Scientist: The target is a DUF4188 domain-containing protein from Rhodococcus.

Target sequence: MRVDRSTIDLSGYPDLVVVYLGMRVNRPRGLLRMLGLGPQINRSWKDKPDGLLLHEDFIWSLLPPHAGMRQYWRDLDSLERWTRSDPHRLWWRTFLRDSGGTGFWHETYFMRGGVEAIYDDMAEPTGLARVAPHVPARGAMFSARRRAGDTTPATVAPVVLESDYYADEPETR

Starting binder sequence: SEKEEVIQAFAEKFYEAMVEFIKKYPEDGFTLSKEDFKEEVIDNFNLEGQYDEYPDHLKKLLE

Computed backbone of the complex, before any changes:
């Protein structure tokens, strides 16, 4: 009896976006951040956000704790609308103010082509950060849409303006 | 069930790893209840609520 093999038809998903993301606990207090966020994340995908096709949980490591998810989205616009709305907007603002002993990353892969990624307070590199050099997340690299090579103006406001995030730094010309 | 036994065993091992992790940072003063931690792990790992979020064709297969 031979192996039963099959494949998938993706012709109905021309704009598919796949997101891998994770949170690493860098210090023990980061467990509070991770455990507190888990139930909120679990509820968020149960609300069936427009464009979310599938959500899957992952555990990358126990020591240090490093967990996350893989999500499949219909298109970049639906993903961006969700990430720029509550509850994710609140989570992101809270994290950027104080990572709480955690690090965050995501890598986003586009059916239309391209990859964009972010690595925030990651104590150890993961994924593409182990393959390609890091560059500052500034200017064209500040937003996920721009990192993906999409120059179309966003239809929703960003969670944090770059000028607000770097307000304490000397102006560059 | 087999799924439940695996999840319980995983939660136990995860807690053991956390005890070792916490010991590496005594200056943090962090403490963690074994029962609370395992409950949270099991809740995060137990996906029964996901059934209501399944596409309709998958829900039919699970009936």
């Amino acid at each position: 009896m031979r192996v039963d093999r099959s494949t998938i038809d993706l012709s109905g998903y021309p704009d598919l976006v796949v997101v891998y993301l994770g949170m690493r606990v860098n210090r023990p207090r980061g467990l509070l951040r991770m455990l507190g966020l888990g139930p909120q994340i679990n509820r968020s995908w149960k609300d069936k956000p427009d464009g979310l096709l599938l959500h899957e949980d992952f555990i990358w490591s126990l020591l240090p704790p490093h967990a996350g998810m893989r999500q499949y989205w219909r298109d970049l616009d639906s993903l961006e609308r969700w990430t720029r709305s509550d509850p994710h907007r609140l989570w992101w603002r809270t994290f950027l103010r104080d990572s709480g002993g955690t690090g965050f990353w995501h890598e986003t892969y586009f059916m239309r082509g391209g990859v964009e990624a972010i690595y925030d307070d990651m104590a150890e590199p993961t994924g593409l950060a182990r393959v390609a050099p890091h560059v500052p997340a500034r200017g064209a690299m500040f937003s996920a849409r721009r990192r993906a090579g999409d120059t179309t103006p966003a239809t929703v406001a960003p969670v944090v303006l770059e000028s607000d995030y770097y307000a304490d730094e000397p102006e560059t010309r | 069930s087999e799924k439940e036994e695996v999840i319980q065993a995983f939660a136990e091992k995860f807690y053991e790893a956390m005890v070792e992790f916490i010991k590496k940072y005594p200056e943090d003063g962090f403490t963690l209840s074994k029962e609370d931690f395992k409950e949270e792990v099991i809740d995060n790992f137990n996906l029964e609520g996901q059934y209501d979020e399944y596409p309709d064709h998958l829900k039919k297969l699970l009936e």

Colleague: All structures and binding outcomes here are computed predictions, not measurements.

Scientist: Would Phe30Lys with Gln50Phe give me a better binder?

Colleague: No, a worse one is predicted, so the starting design remains the parent sequence. Both mutations sit in binder loops, one trading a ring for a charge and the other adding a ring. Neither sequence docks convincingly, so contacts cannot explain the difference.

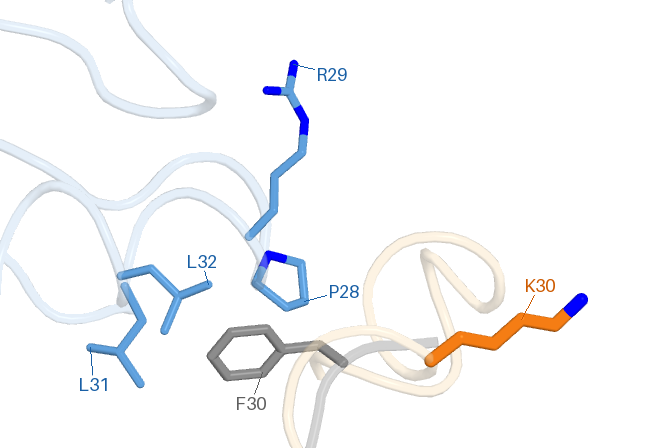
Binder mutation Phe30Lys near target Pro28, Arg29, Leu31 and Leu32, with the old side chain gray, the new one orange and target residues blue. The close-ups each come from a single predicted structure, whose polar contacts are dashed; the text counts only contacts that most of the models share.

Scientist: How does Lys24Val compare with the parent sequence?

Colleague: It falls short in predicted affinity and is dropped. Valine removes a charge from the binder's first helix and generally suits helices less well, but there is still no reliable docking to interpret.

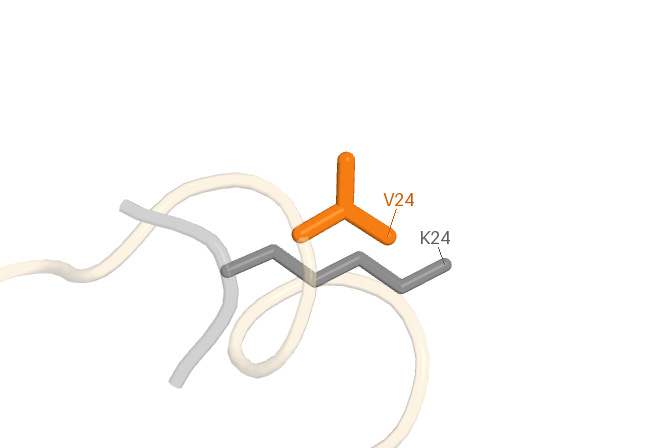
Binder mutation Lys24Val, with the old binder overlaid on the new pose and no target residue near enough to draw.

Scientist: With Leu61Phe, would you call binding stronger or weaker?

Colleague: Much stronger, as modelled, and this becomes the parent sequence. The binder now settles into a defined position, with Phe61 in its third helix resting against target Ile59, Trp60, Ser61 and Leu62. The broad ring probably covers this largely hydrophobic stretch better than leucine can.

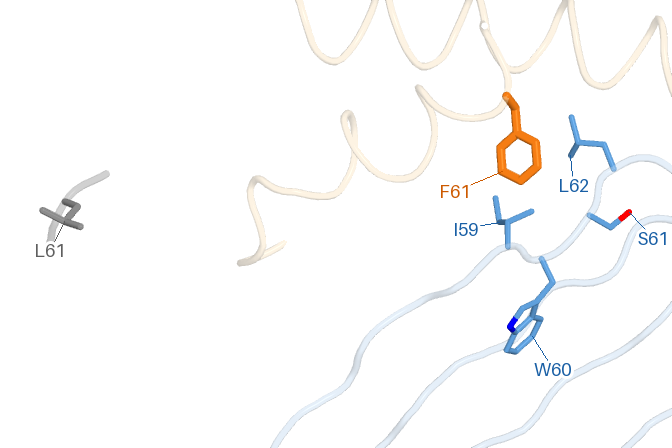
Binder mutation Leu61Phe beside target Ile59, Trp60, Ser61 and Leu62, with the old binder overlaid on the new pose.

Scientist: How would binding shift with Asn44Thr and Leu58Gln?

Colleague: It would likely weaken sharply, so neither is kept. Asn44, in the binder's second helix, hydrogen-bonds to the backbone of target Leu35 and lies against Pro39. Threonine loses that bond and leans on target Met34, Leu35 and Gly38 instead. In the third helix, Gln58 gives up leucine's faint touch on target Ile59. Some contacts form elsewhere, but binder Phe61 also leaves that isoleucine. Either mutation could be responsible.

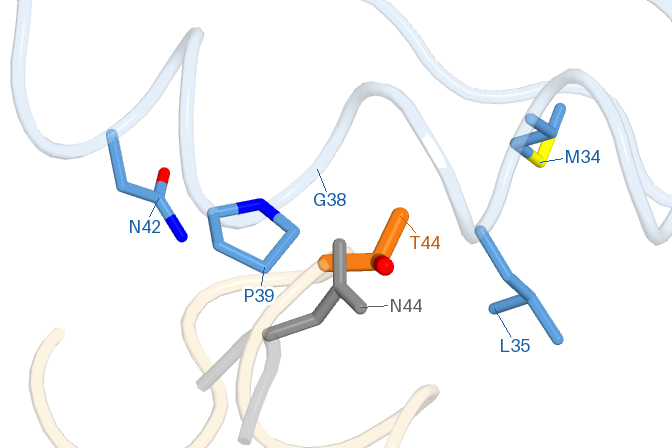
Binder mutation Asn44Thr with target Met34, Leu35, Gly38, Pro39 and Asn42.

Scientist: Should I worry about His57Ser with Phe61Leu?

Colleague: Yes, predicted binding is far worse, and both are discarded. Binder His57, in the third helix, rests on target Phe58 and hydrogen-bonds to the backbone of Ile59, which serine may be too short to reach. The mutant no longer docks reliably, though undoing Phe61 could account for that alone.

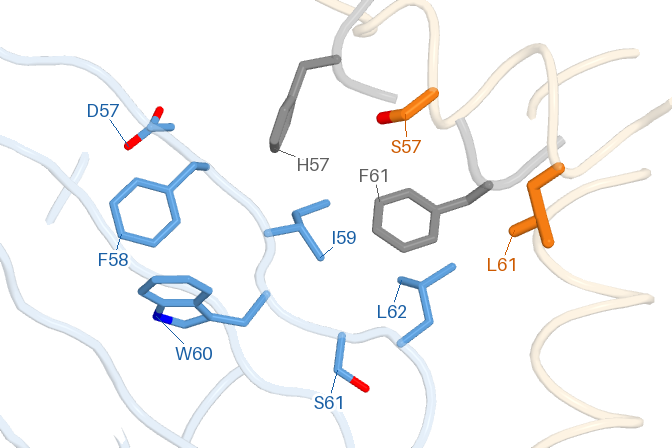
Binder mutations Phe61Leu and His57Ser beside target residues Asp57 through Leu62.

Scientist: Would Phe21Leu with Glu40Phe be an improvement?

Colleague: No, it is predicted to be much worse, with no dependable docking, and is dropped. Phe21, in the binder's first helix, spans target Val25, Arg27, Pro28, Leu63, Pro64 and Pro65. Aromatic rings pack well against prolines, and leucine probably covers less of this patch. But Glu40 in the second helix touches target Leu35, and a ring there may also fit poorly.

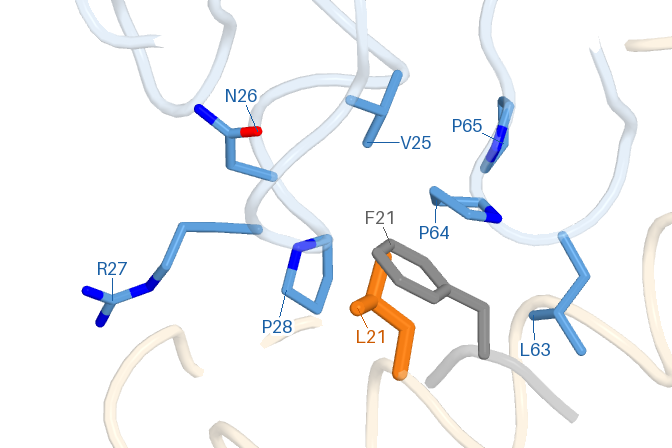
Binder mutation Phe21Leu among target Val25 through Pro28 and Leu63 through Pro65.

Scientist: Where does Gln50Glu stand against the parent sequence?

Colleague: Far below it in predicted affinity, so glutamine stays. This binder loop residue only grazes target Trp45, and glutamate makes no lasting contact. Binder Ala17, Val41 and Phe61 also lose their packing on target Leu62, Leu35 and Ile59, respectively. The added charge may unsettle an already acidic loop, but the local contacts hardly explain so large a loss.

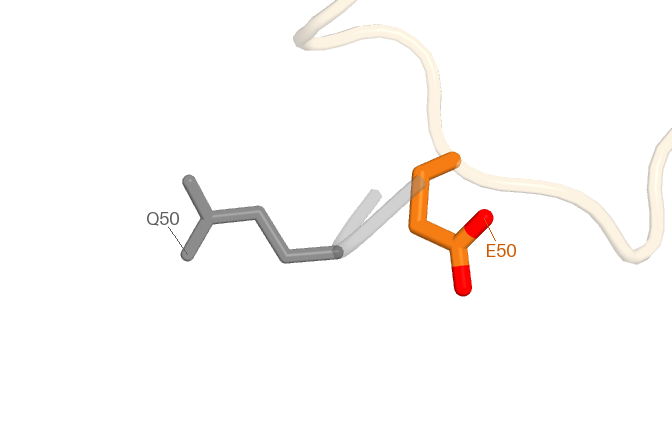
Binder mutation Gln50Glu, with the old binder overlaid on the new pose and no target residue near enough to draw.

Scientist: Would Met18Asn with Phe30Lys bind more strongly or more weakly?

Colleague: More weakly, by prediction, so neither is retained. Met18, in the binder's first helix, bridges target Leu31 and Pro65, while the shorter, polar asparagine reaches only Leu31. Binder Phe30 lies against target Pro28, Arg29 and Leu32, and lysine holds none of them. The binder also docks differently, plausibly because both mutations remove hydrophobic surface.

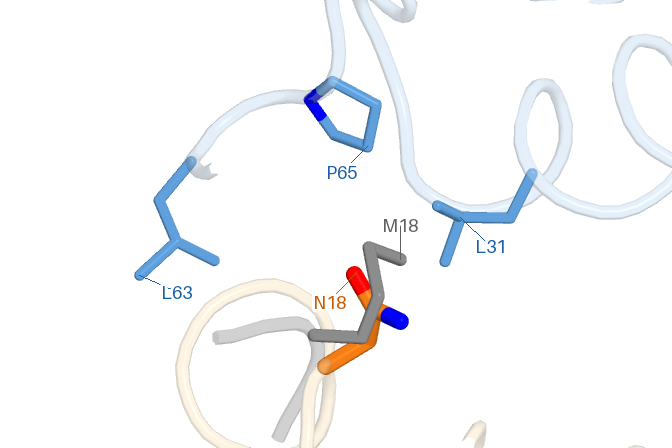
Binder mutation Met18Asn with target Leu31, Leu63 and Pro65.

Scientist: What would Asn44Ala with Phe61Leu do to binding?

Colleague: It would probably weaken greatly, and the parent sequence stands. Alanine cannot make asparagine's side-chain hydrogen bond to the backbone of target Leu35, and the binder again loses its ring against target Ile59 and Leu62. Docking becomes uncertain, but with Phe61 gone too, alanine's own cost is unknown.

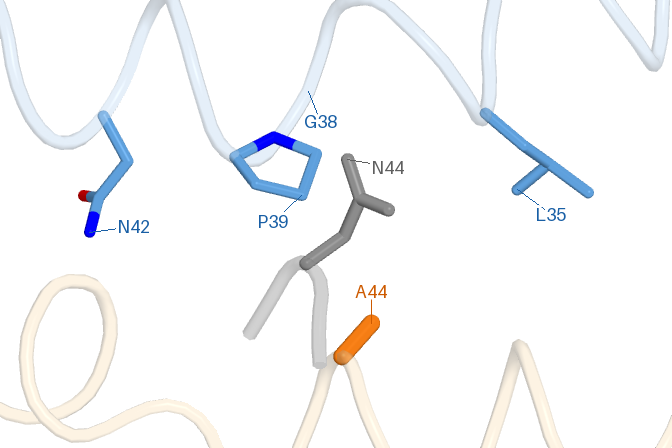
Binder mutation Asn44Ala with target Leu35, Gly38, Pro39 and Asn42.

Scientist: Could Phe30Lys with His57Glu hurt binding?

Colleague: Yes, badly in the prediction, so both are dropped. No convincing complex forms. Lysine puts a positive charge where the binder's ring met target Arg29, and glutamate can neither mimic histidine's ring against target Phe58 nor readily donate a hydrogen bond. Either loss might matter.

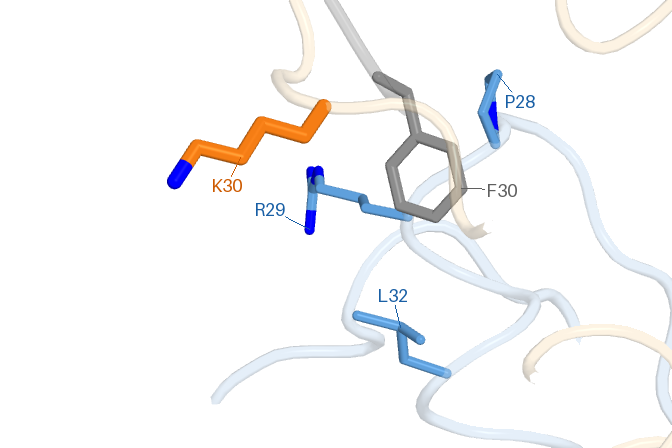
Binder mutation Phe30Lys near target Pro28, Arg29 and Leu32, with the mutant overlaid on the earlier design's pose.

Scientist: Would I get a better binder from Phe10Tyr with Tyr51Phe?

Colleague: No, a much worse one is expected, and neither is kept. Phe10, in the binder's first helix, contacts target Ile59 and Leu62, whereas tyrosine keeps only Ile59. Its hydroxyl may be unwelcome on that greasy surface. Binder loop position 51 has no persistent target contact with either ring, though it could affect the binder's own structure.

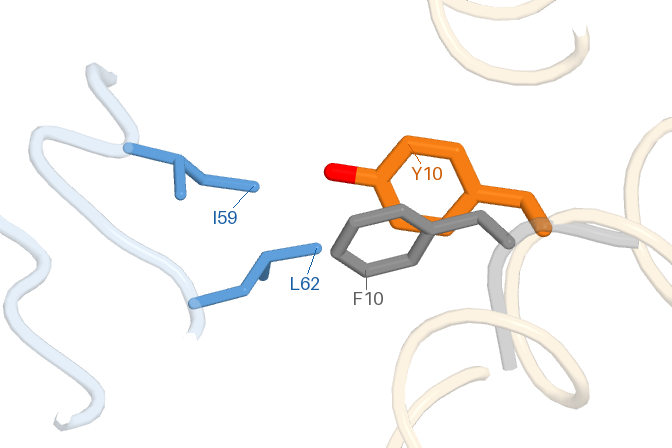
Binder mutation Phe10Tyr with target Ile59 and Leu62.

Scientist: How does Tyr25Glu with Glu48Asp measure up?

Colleague: It falls far short in predicted binding and is set aside, having no reliable docking. Both are binder loop positions. Tyr25 lies against target Arg27 and Pro28, and glutamate sacrifices that flat packing surface, even if its charge suits arginine. Glu48 only brushes target Lys46, but this pairing cannot show which mutation matters.

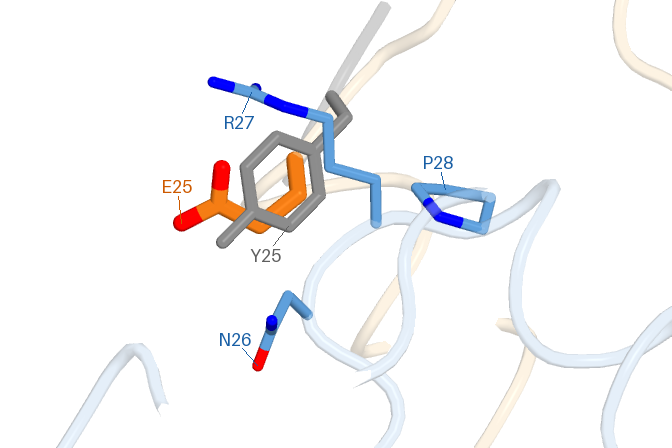
Binder mutation Tyr25Glu with target Asn26, Arg27 and Pro28.

Scientist: Is Glu48Asp alone stronger or weaker than the parent sequence?

Colleague: Much weaker, as computed, so glutamate stays. Aspartate actually forms a salt bridge with target Lys46, while binder Val41 loses contact with target Leu35. Perhaps the shorter side chain pulls the loop into a poorer arrangement, and an exposed salt bridge often earns little. This also means the previous loss cannot simply be blamed on Tyr25Glu.

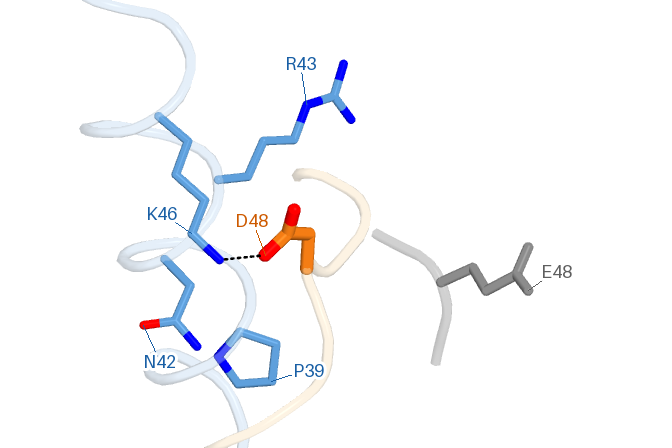
Binder mutation Glu48Asp near target Pro39, Asn42, Arg43 and Lys46, with the old binder overlaid on the new pose.

Scientist: How would binding respond to Asn44Gln with Leu47Asp?

Colleague: It would probably strengthen, and both enter the parent sequence. Binder Gln44 preserves the hydrogen bond to the backbone of target Leu35 and the packing on Pro39, suggesting that an amide suits this spot. In the binder's loop, Leu47 lay against target Asn42. Aspartate only skims Asn42 and Lys46, but may suit those polar neighbors better. Binder Glu48 also gains a hydrogen bond to target Asn42. Neither mutation can take sole credit.

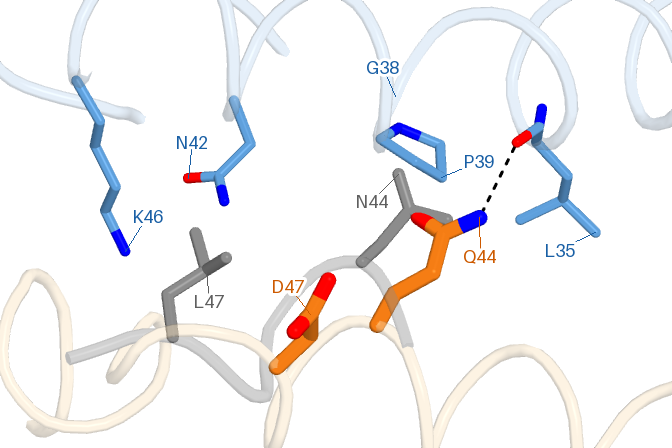
Binder mutations Asn44Gln and Leu47Asp with target Leu35, Gly38, Pro39, Asn42 and Lys46.

Scientist: Is Gln50Leu with Tyr54Asn cause for concern?

Colleague: No, it should enhance predicted binding, and both are carried forward. In the binder's loop, Gln50 was grazing target Asn42 and Lys46, whereas leucine settles against target Asp57 and Ile59. Asn54 gives up tyrosine's packing and hydrogen bond with target Asp57. Meanwhile, binder Asp47 gains a hydrogen bond to target Asn42 and a salt bridge with Lys46. The loop seems better seated, though the mutations' shares are unresolved, and phenylalanine at 50 brought no evident gain in its earlier pairing.

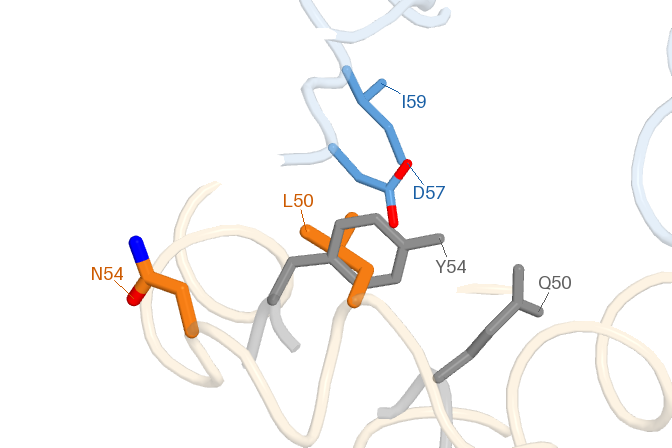
Binder mutations Gln50Leu and Tyr54Asn near target Asp57 and Ile59, with the old binder overlaid on the new pose.

Scientist: Would Phe45Ile with Phe61Met make a better binder?

Colleague: No, a worse one is predicted, so both rings stay. Phe45, in the binder's second helix, reaches target Ile59, and isoleucine does not. Met61 keeps target Ile59 and Leu62 and adds Ser61, although a flexible chain may pack less firmly than a ring. Binder Glu48 also loses its hold on target Asn42 and Lys46, with Asp47 partly taking over. The cause could lie with either mutation.

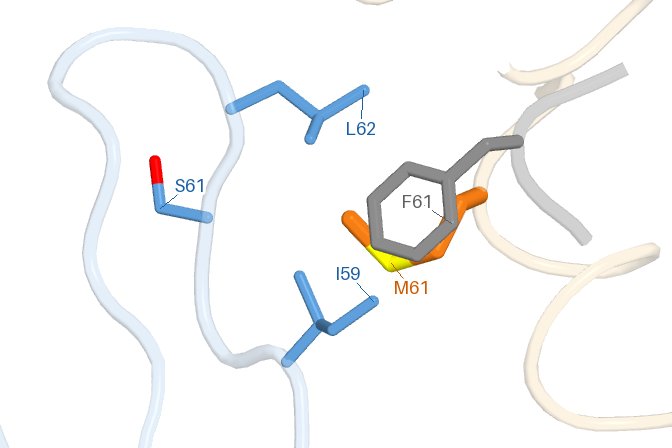
Binder mutation Phe61Met with target Ile59, Ser61 and Leu62.

Scientist: How does Phe30Ala with Leu58Phe compare with the parent sequence?

Colleague: Its predicted binding is far poorer, with no credible docking, and it is dropped. Alanine removes the binder's ring from target Pro28, Arg29 and Leu32. Binder Leu58 barely reaches target Ile59, and a bulkier residue might crowd the third helix. Every mutant lacking Phe30 fares worse, but each carries a second mutation.

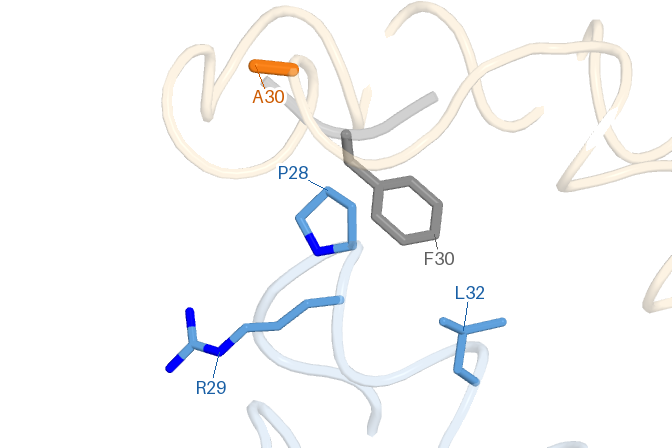
Binder mutation Phe30Ala with target Pro28, Arg29 and Leu32.

Scientist: Which design comes out best overall?

Colleague: The one carrying Asn44Gln, Leu47Asp, Gln50Leu, Tyr54Asn and Leu61Phe. It is predicted to bind far better than the starting design, with a confidently modelled interface.

Final binder sequence: SEKEEVIQAFAEKFYEAMVEFIKKYPEDGFTLSKEDFKEEVIDQFNDEGLYDENPDHLKKFLE

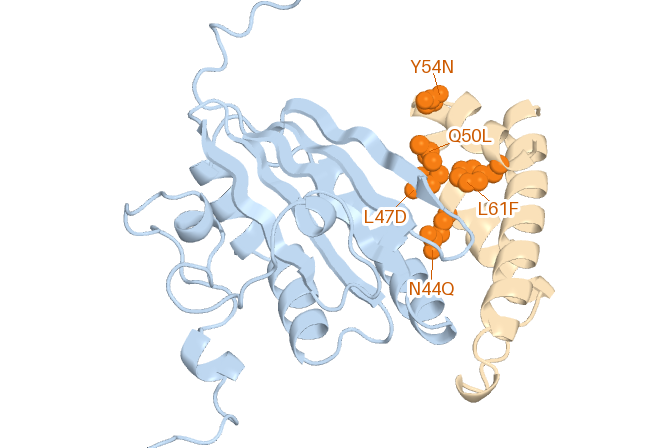
The whole final complex, with the target pale blue, the binder pale orange and side chains that differ from the start shown as orange spheres.

Scientist: What does this target want from a binder?

Colleague: The predictions favor hydrophobic, often aromatic, cover on two patches. Around target Ile59 and Leu62, that means binder Phe61, the best-supported single gain, along with Phe10, Phe14, Phe45 and Leu50. Beside them, binder His57 supplies a ring and a hydrogen bond to the target's backbone. Around target Pro28, Leu31, Leu32 and Pro65, it means binder Met18, Phe21, Tyr25 and Phe30.

Polar side chains are favored at the edges: an amide at binder position 44 for the backbone of target Leu35, binder Asp47 for target Asn42 and Lys46, and binder Glu27 and Asp28, which go untested, for target Arg27.

The predictions argue against shrinking the interface rings or making them polar, though most of that evidence comes from paired mutations. Gln50Glu and Glu48Asp are each disfavored on their own, so avoid assuming that an added charge or a new salt bridge will improve modelled binding.